Substitutions in a minibinder against an Iodobacter periplasmic protein

The binder covers a surface of an Iodobacter periplasmic protein made up of a helix, a neighbouring strand and the loop that runs from that strand to the end of the chain. This patch mixes aromatic and other nonpolar side chains with asparagines, glutamates and exposed backbone. All structures and changes in binding described here are computed, and none has been checked by experiment.

Target sequence: MKLARLILVSSAFVFAMGTVSAADTPAIPALTGDALAAAVKGNLDNDLVLQKFNLKVKGKEADVTIEGSVDEGEQMARAGNVAEQVKGVRYVFNNIVPKN

Starting minibinder, 85 residues: SALLRIHRGMQTEVQLAAHELKKADTPATRREVRRIIRKYRAKLFAEADSPEEAKEALREAIQNGMSQFADPEEIEAIKREFVDN

The two are predicted to dock like this:
Amino acid sequence: MKLARLILVSSAFVFAMGTVSAADTPAIPALTGDALAAAVKGNLDNDLVLQKFNLKVKGKEADVTIEGSVDEGEQMARAGNVAEQVKGVRYVFNNIVPKN
Amino acid sequence: SALLRIHRGMQTEVQLAAHELKKADTPATRREVRRIIRKYRAKLFAEADSPEEAKEALREAIQNGMSQFADPEEIEAIKREFVDN
């Protein structure tokens, strides 16, 4: 159950017992598409300010689109910044609608 | 890369300013949008490998930052002002 979930979140990095060391690890491909979107979504849902808005993320190659609603423009900008910090993200299309 | 970082920062600041302009269209909010674009134009031209690369990044950042809050005609006018010289 948790093992299957961790596999879906690139668990090859986390739960491969003793199979890798930093010096011998082959290059890991950058996340794209749905996998990248899931990584961004995870970071948004872990953000203490943004988690309550249940923002949606779509991915296409290295680009992500964020959708949903927030209360003010600063929260819209915060979401874009969170997404930009995720490894592999190129462009963030911020389609969040601020209420105010 | 440094160019991408500047482009993304511009996109965010333009988006915030365009949102404020949509909320209240005043000389002050209009000036703020243009001030931000002018600031980032200078950074993009300084960092890009060519004027063409800077113009492309500038056009994209204006489009992406303003698309949700401004009409297409306004966006194209601003692109003409700051990109096409």

The binder meets the target with its first and third helices. Helix 1 reaches the target's helix, strand and loops, while helix 3 lies mainly along the strand and the final loop. Each mutant is made from, and compared with, the best design so far, called the baseline.

N64M, in helix 3, is expected to enhance affinity. The asparagine rests against target F93, whereas methionine reaches both F93 and Y91. A longer, flexible, nonpolar side chain probably suits these neighbouring aromatic rings better than a small amide does. N64M joins the baseline.

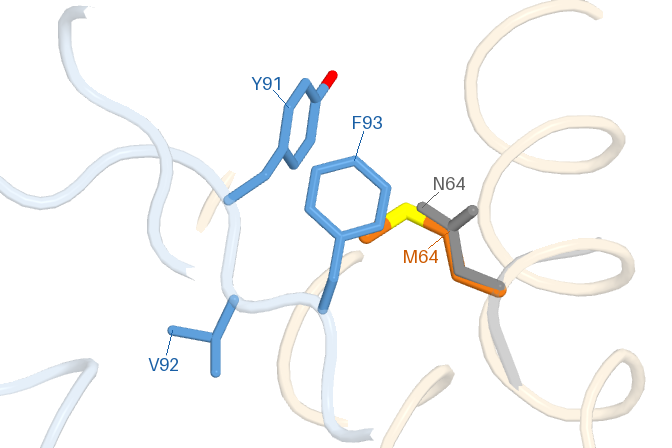
Binder substitution N64M is shown with the old side chain in gray, the new one in orange and target Y91, V92 and F93 in blue. Throughout, dashed lines are the polar contacts of just the one model drawn; the text counts only contacts that most of the models share.

With K23E, in helix 1, predicted affinity decreases sharply. Lysine lies against target N100 and hydrogen bonds to its backbone. Glutamate keeps the contact but loses the bond, and its negative charge may also be unwelcome beside the end of the target chain. K23 stays.

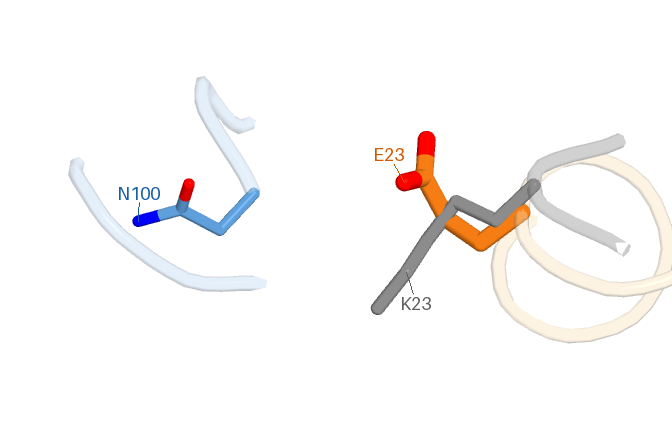
Binder substitution K23E is shown beside target N100.

Q15D is predicted to be strongly deleterious. From the middle of helix 1, glutamine touches target M76 and N94 and hydrogen bonds to the N94 backbone. The mutant cannot be placed reliably on the target, so its contacts are unknown. Aspartate is shorter and has no amide to donate a hydrogen bond, which may account for the result.

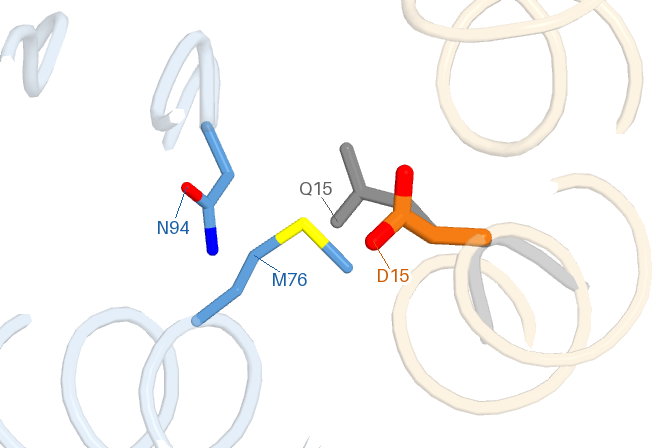
The Q15D mutant is overlaid on the baseline pose near target M76 and N94.

H7W+Q11F+L16W comes out far behind in the prediction. In the baseline, binder H7 leans on target Y91, binder Q11 hydrogen bonds to the backbone of target V92, and binder L16 fits against target G73 and A77. No dependable binding arrangement emerges for the mutant. Three bulky aromatics may overcrowd this face of helix 1, though their effects cannot be separated.

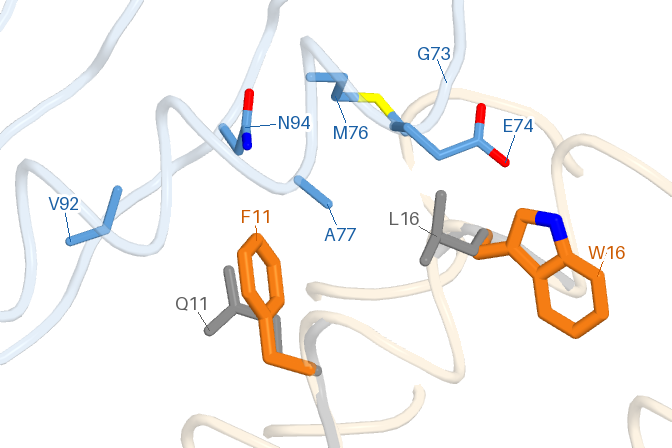
Binder substitutions L16W and Q11F are overlaid on the baseline pose with target G73, E74, M76, A77, V92 and N94.

F69I, in helix 3, is expected to reduce affinity greatly. The phenylalanine ring spans target M76 and P98, bridging the helix and the final loop. Isoleucine makes no lasting contact, and binder Q68 also loses its hydrogen bond to the backbone of target I96. Being nonpolar seems insufficient here without the ring's reach and shape.

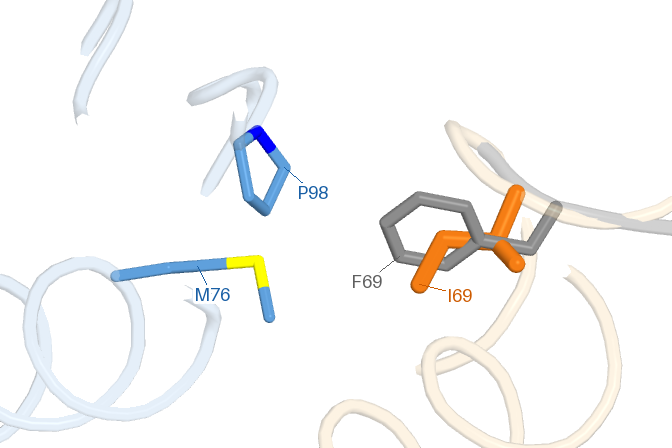
Binder substitution F69I appears with target M76 and P98.

K23L is predicted to be harmful. Leucine still touches target N100, but its side chain cannot make the lysine's hydrogen bond to the backbone. Binder L4 gains contact with target R90 and Y91, which apparently does not compensate.

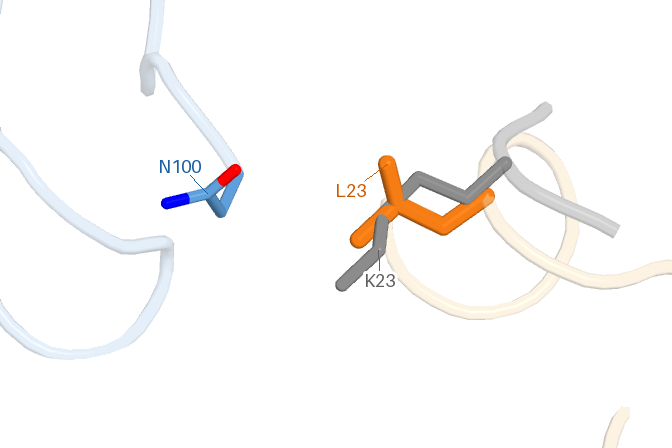
Binder substitution K23L is drawn next to target N100.

Predicted affinity decreases with K23T. The short threonine loses both the bond and the steady contact with target N100. Elsewhere, binder L4 gains contact with target R90, but binder L16 leaves target A77, and binder E20 comes near the like-charged target E74. Glutamate, leucine and threonine all give up the lysine's hydrogen bond, which suggests a shared cause for their poorer showing.

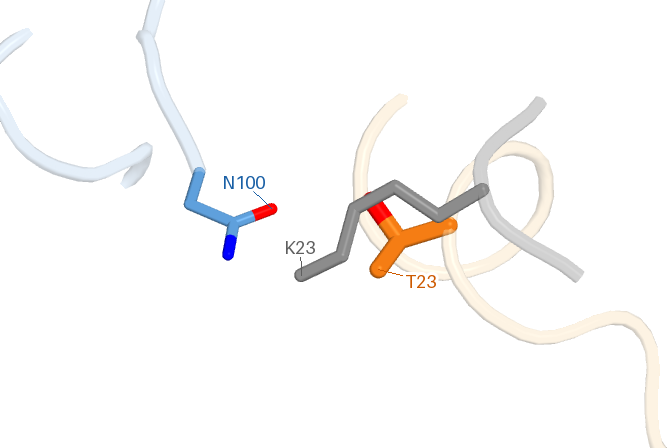
Target N100 is shown with binder substitution K23T.

S1L, at the binder's N terminus, comes out behind in the prediction. Serine has no stable partner on the target, and leucine only grazes target L6, outside the main site. Binder L4 also picks up target R90 and Y91. These contacts do not explain the decline, and the baseline still carries only N64M.

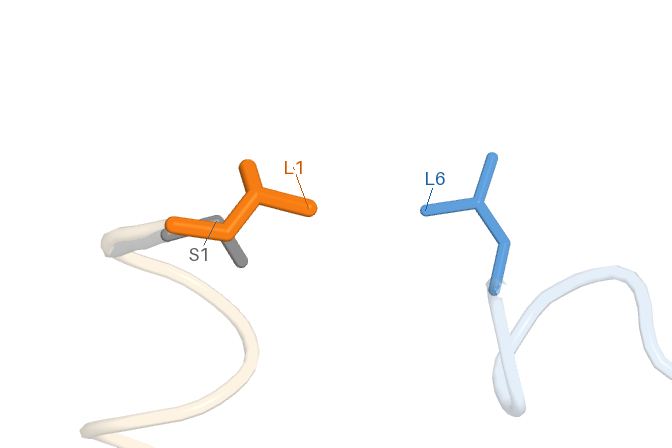
Binder substitution S1L is shown near target L6, with the baseline binder overlaid on the mutant's pose.

Q11K, in helix 1, is predicted to be beneficial. Lysine preserves the glutamine's hydrogen bond to the backbone of target V92 and adds a salt bridge to target E84. The likely advantage is that a long side chain ending in a positive hydrogen bond donor can serve both the strand and the acidic residue on the helix. Q11K is carried forward with N64M.

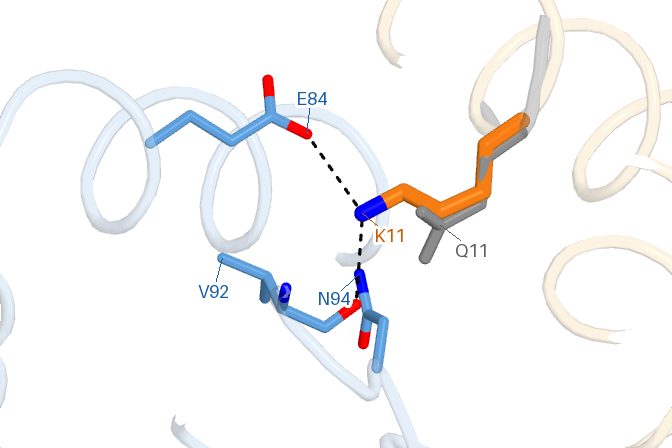
Binder substitution Q11K appears among target E84, V92 and N94.

For T12H+H19L+E53Y, predicted affinity decreases steeply. Binder T12 only brushes target A77 and E84, whereas histidine sits against target G80, N81 and E84 and hydrogen bonds to N81 and E84. Leucine at binder position 19 keeps the histidine's contact with target P98. At position 53 in helix 3, previously without a steady partner, tyrosine just reaches target R5. The contacts give no clear reason for the loss, a reminder that added hydrogen bonds need not improve a design. None of the three substitutions is kept.

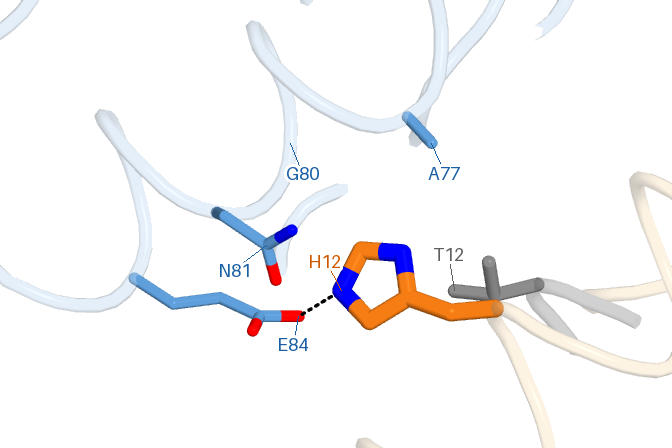
Binder substitution T12H is drawn with target A77, G80, N81 and E84.

H19W+E47A+Q68V comes out ahead in the prediction. Tryptophan extends binder position 19 from target P98 to N100 as well, plausibly because its broad ring covers more of the loop. Valine at position 68 stays against target N95 but gives up the glutamine's hydrogen bond to the backbone of target I96, while binder F69 gains target V97. Position 47, in helix 2, has no steady target contact before or after. The gain cannot be assigned to any one substitution, and all three enter the baseline.

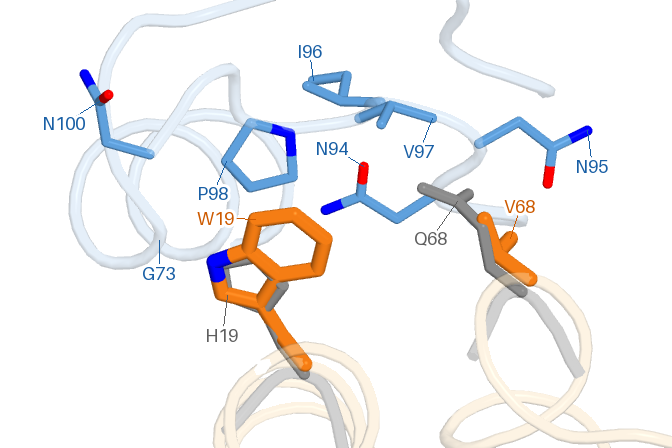
Binder substitutions Q68V and H19W are shown with target G73, N94 through P98, and N100.

W19M is predicted to be very harmful. Methionine keeps target P98 and touches target G73, but no longer reaches N100. Binder T12 also loses target A77, and binder F69 loses target V97. This single change supports a role for the tryptophan, whose rigid, flat ring may seat the binder against the loop better than a flexible chain can.

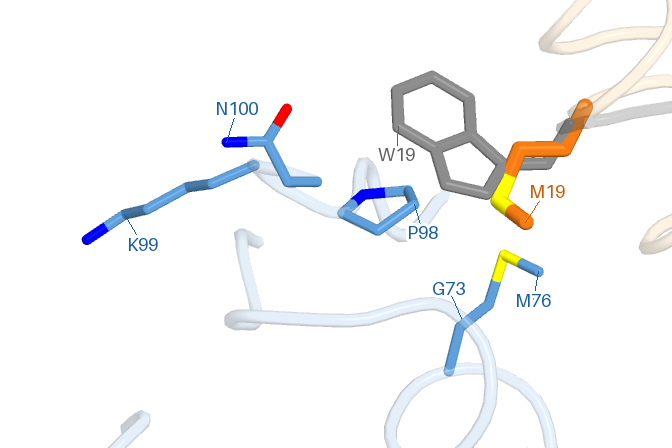
Binder substitution W19M appears with target G73, M76, P98, K99 and N100.

V68R is expected to reduce affinity substantially. Arginine retains the valine's contact with target N95 and adds a hydrogen bond to its backbone, yet binder F69 loses target V97. That contact is also absent with glutamine at position 68, so a compact side chain may help the adjacent ring settle against the loop.

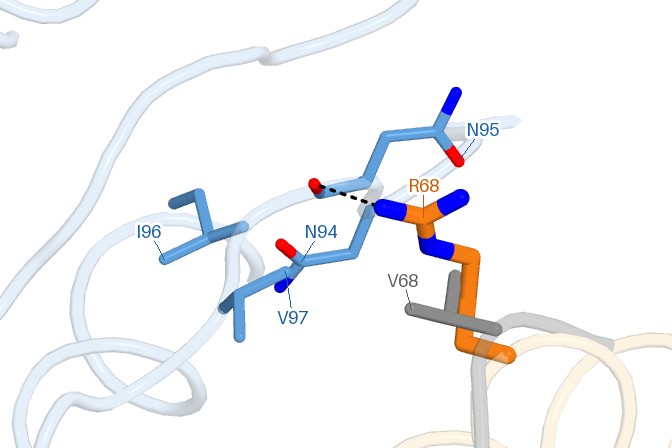
Binder substitution V68R is shown along target N94, N95, I96 and V97.

F69S comes out far behind in the prediction. Phenylalanine now touches target M76, V97 and P98, and serine holds on to none of them. Binder T12 loses target A77 as well. As with isoleucine, the probable cost is leaving this nonpolar patch uncovered.

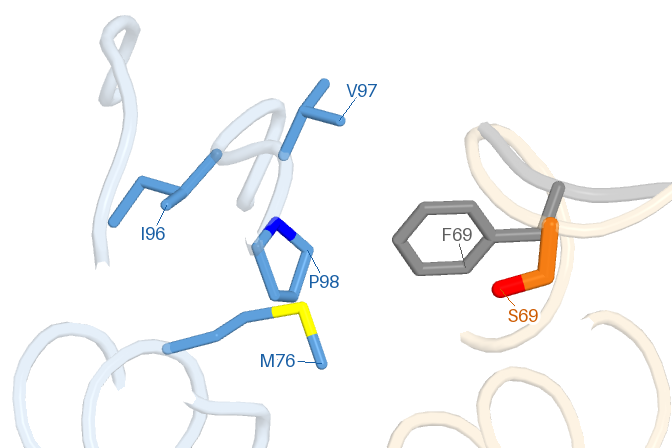
Target M76, I96, V97 and P98 are drawn with binder substitution F69S.

With Q15R, predicted affinity decreases greatly. In this baseline, glutamine lies against target M76 and N94 and hydrogen bonds to both the backbone and the side chain of N94. Arginine keeps the packing and the backbone bond but loses the side-chain bond. Taken with the aspartate mutant, this suggests that the site prefers a neutral amide of glutamine's length, able both to donate and to accept.

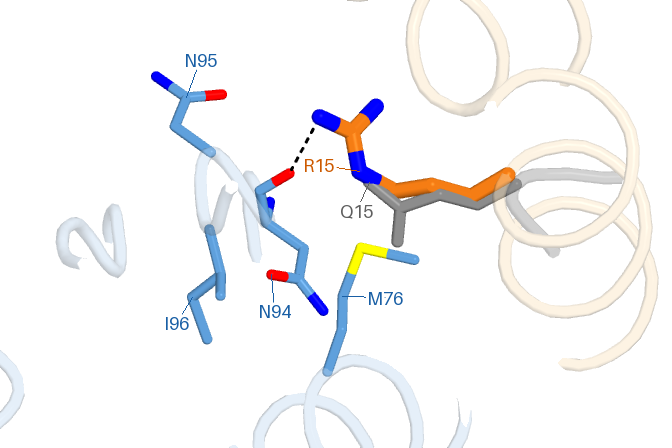
Binder substitution Q15R appears beside target M76, N94, N95 and I96.

Q15M+V68R+F69Y is predicted to be highly deleterious. Methionine keeps contact with target M76 and N94 without the glutamine's hydrogen bonds. Arginine stays against target N95 and bonds to the backbone of N94, N95 and I96, while tyrosine only skims target M76, I96 and P98 in place of the phenylalanine's firm packing. The binder shifts, so that its H7 leaves target Y91 and its R8 loses bonds to the backbone of target V89 and R90. The new bonds seem a poor trade for this wider disruption, though no single substitution can be blamed.

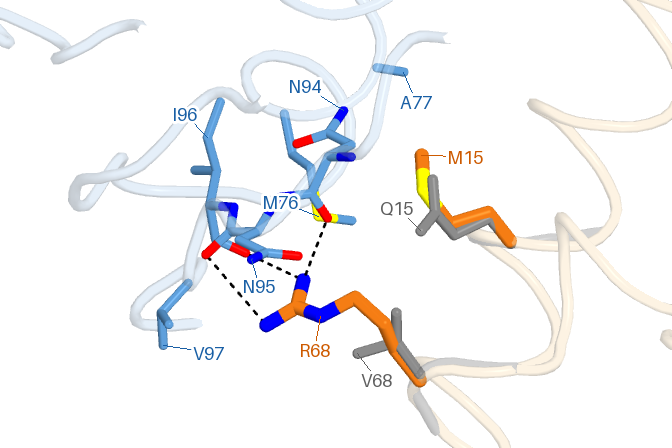
Binder substitutions V68R and Q15M are shown with target M76, A77 and N94 through V97, with the baseline binder overlaid on the mutant's pose.

H7F+M64F+F69L is expected to reduce affinity severely. The binder adopts a different pose, in which its position 7 has left target Y91 and its position 69 has left target M76, V97 and P98, neither finding a stable new partner. Phenylalanine at binder position 64 lies on target G80, N81 and E84 instead of Y91 and F93. Changing three packing residues together may remove what holds the binder in register, even though all the replacements are hydrophobic.

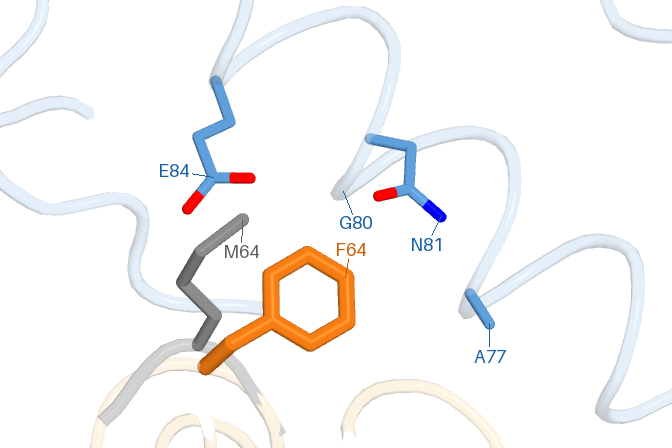
Binder substitution M64F is shown with target A77, G80, N81 and E84, with the baseline binder superimposed on the mutant's pose.

K23T, now made in the baseline that contains W19, is predicted to be harmful. Threonine again loses the lysine's contact with target N100 and the bond to its backbone. Although binder W19 also touches N100, it does not appear to make the lysine dispensable, and K23 stays.

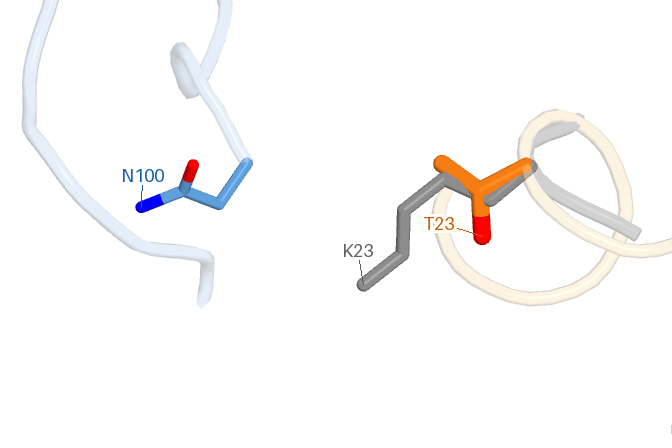
Binder substitution K23T is drawn beside target N100.

The best design overall carries Q11K+H19W+E47A+N64M+Q68V. It comes out far ahead of the starting design in the prediction, and its interface is modelled with confidence.

Final sequence: SALLRIHRGMKTEVQLAAWELKKADTPATRREVRRIIRKYRAKLFAAADSPEEAKEALREAIQMGMSVFADPEEIEAIKREFVDN

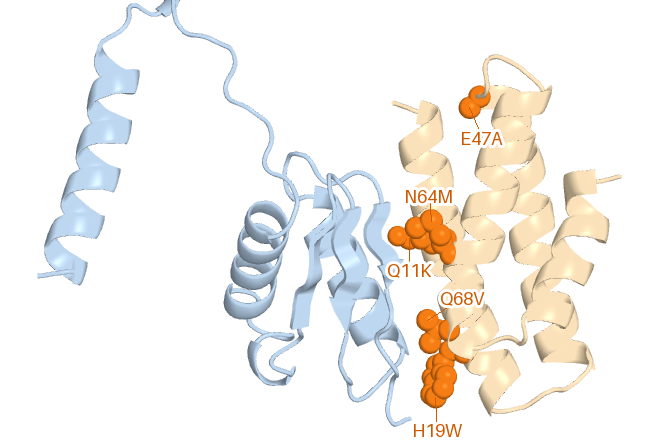
The whole final complex is shown with the target in pale blue, the binder in pale orange and the side chains that differ from the start as orange spheres.

Against this target, the predictions favor a binder whose first helix offers well-placed hydrogen bonding groups to exposed backbone. Binder R8 bonds to the backbone of target E84, V89 and R90. Lysine at position 11 links the backbone of target V92 with the charge of E84, glutamine at 15 engages both backbone and side chain of target N94, and lysine at 23 reaches the backbone of target N100. Binder H7 rests on target Y91, and binder T12 and L16 cover the area around target A77, although these three and R8 are never varied alone.

For packing, the predictions favor tryptophan at binder position 19 over target P98 and N100, methionine at 64 across target Y91 and F93, and phenylalanine at 69 against target M76, V97 and P98, with a compact valine at 68 beside target N95. They disfavor aspartate or arginine at 15, arginine at 68, giving up the rings at 19 and 69, and replacing the lysine at 23, especially with an acidic residue. Adding several bulky aromatics at once also fares poorly. In general, the favored designs extend the interface while keeping its main contacts in place.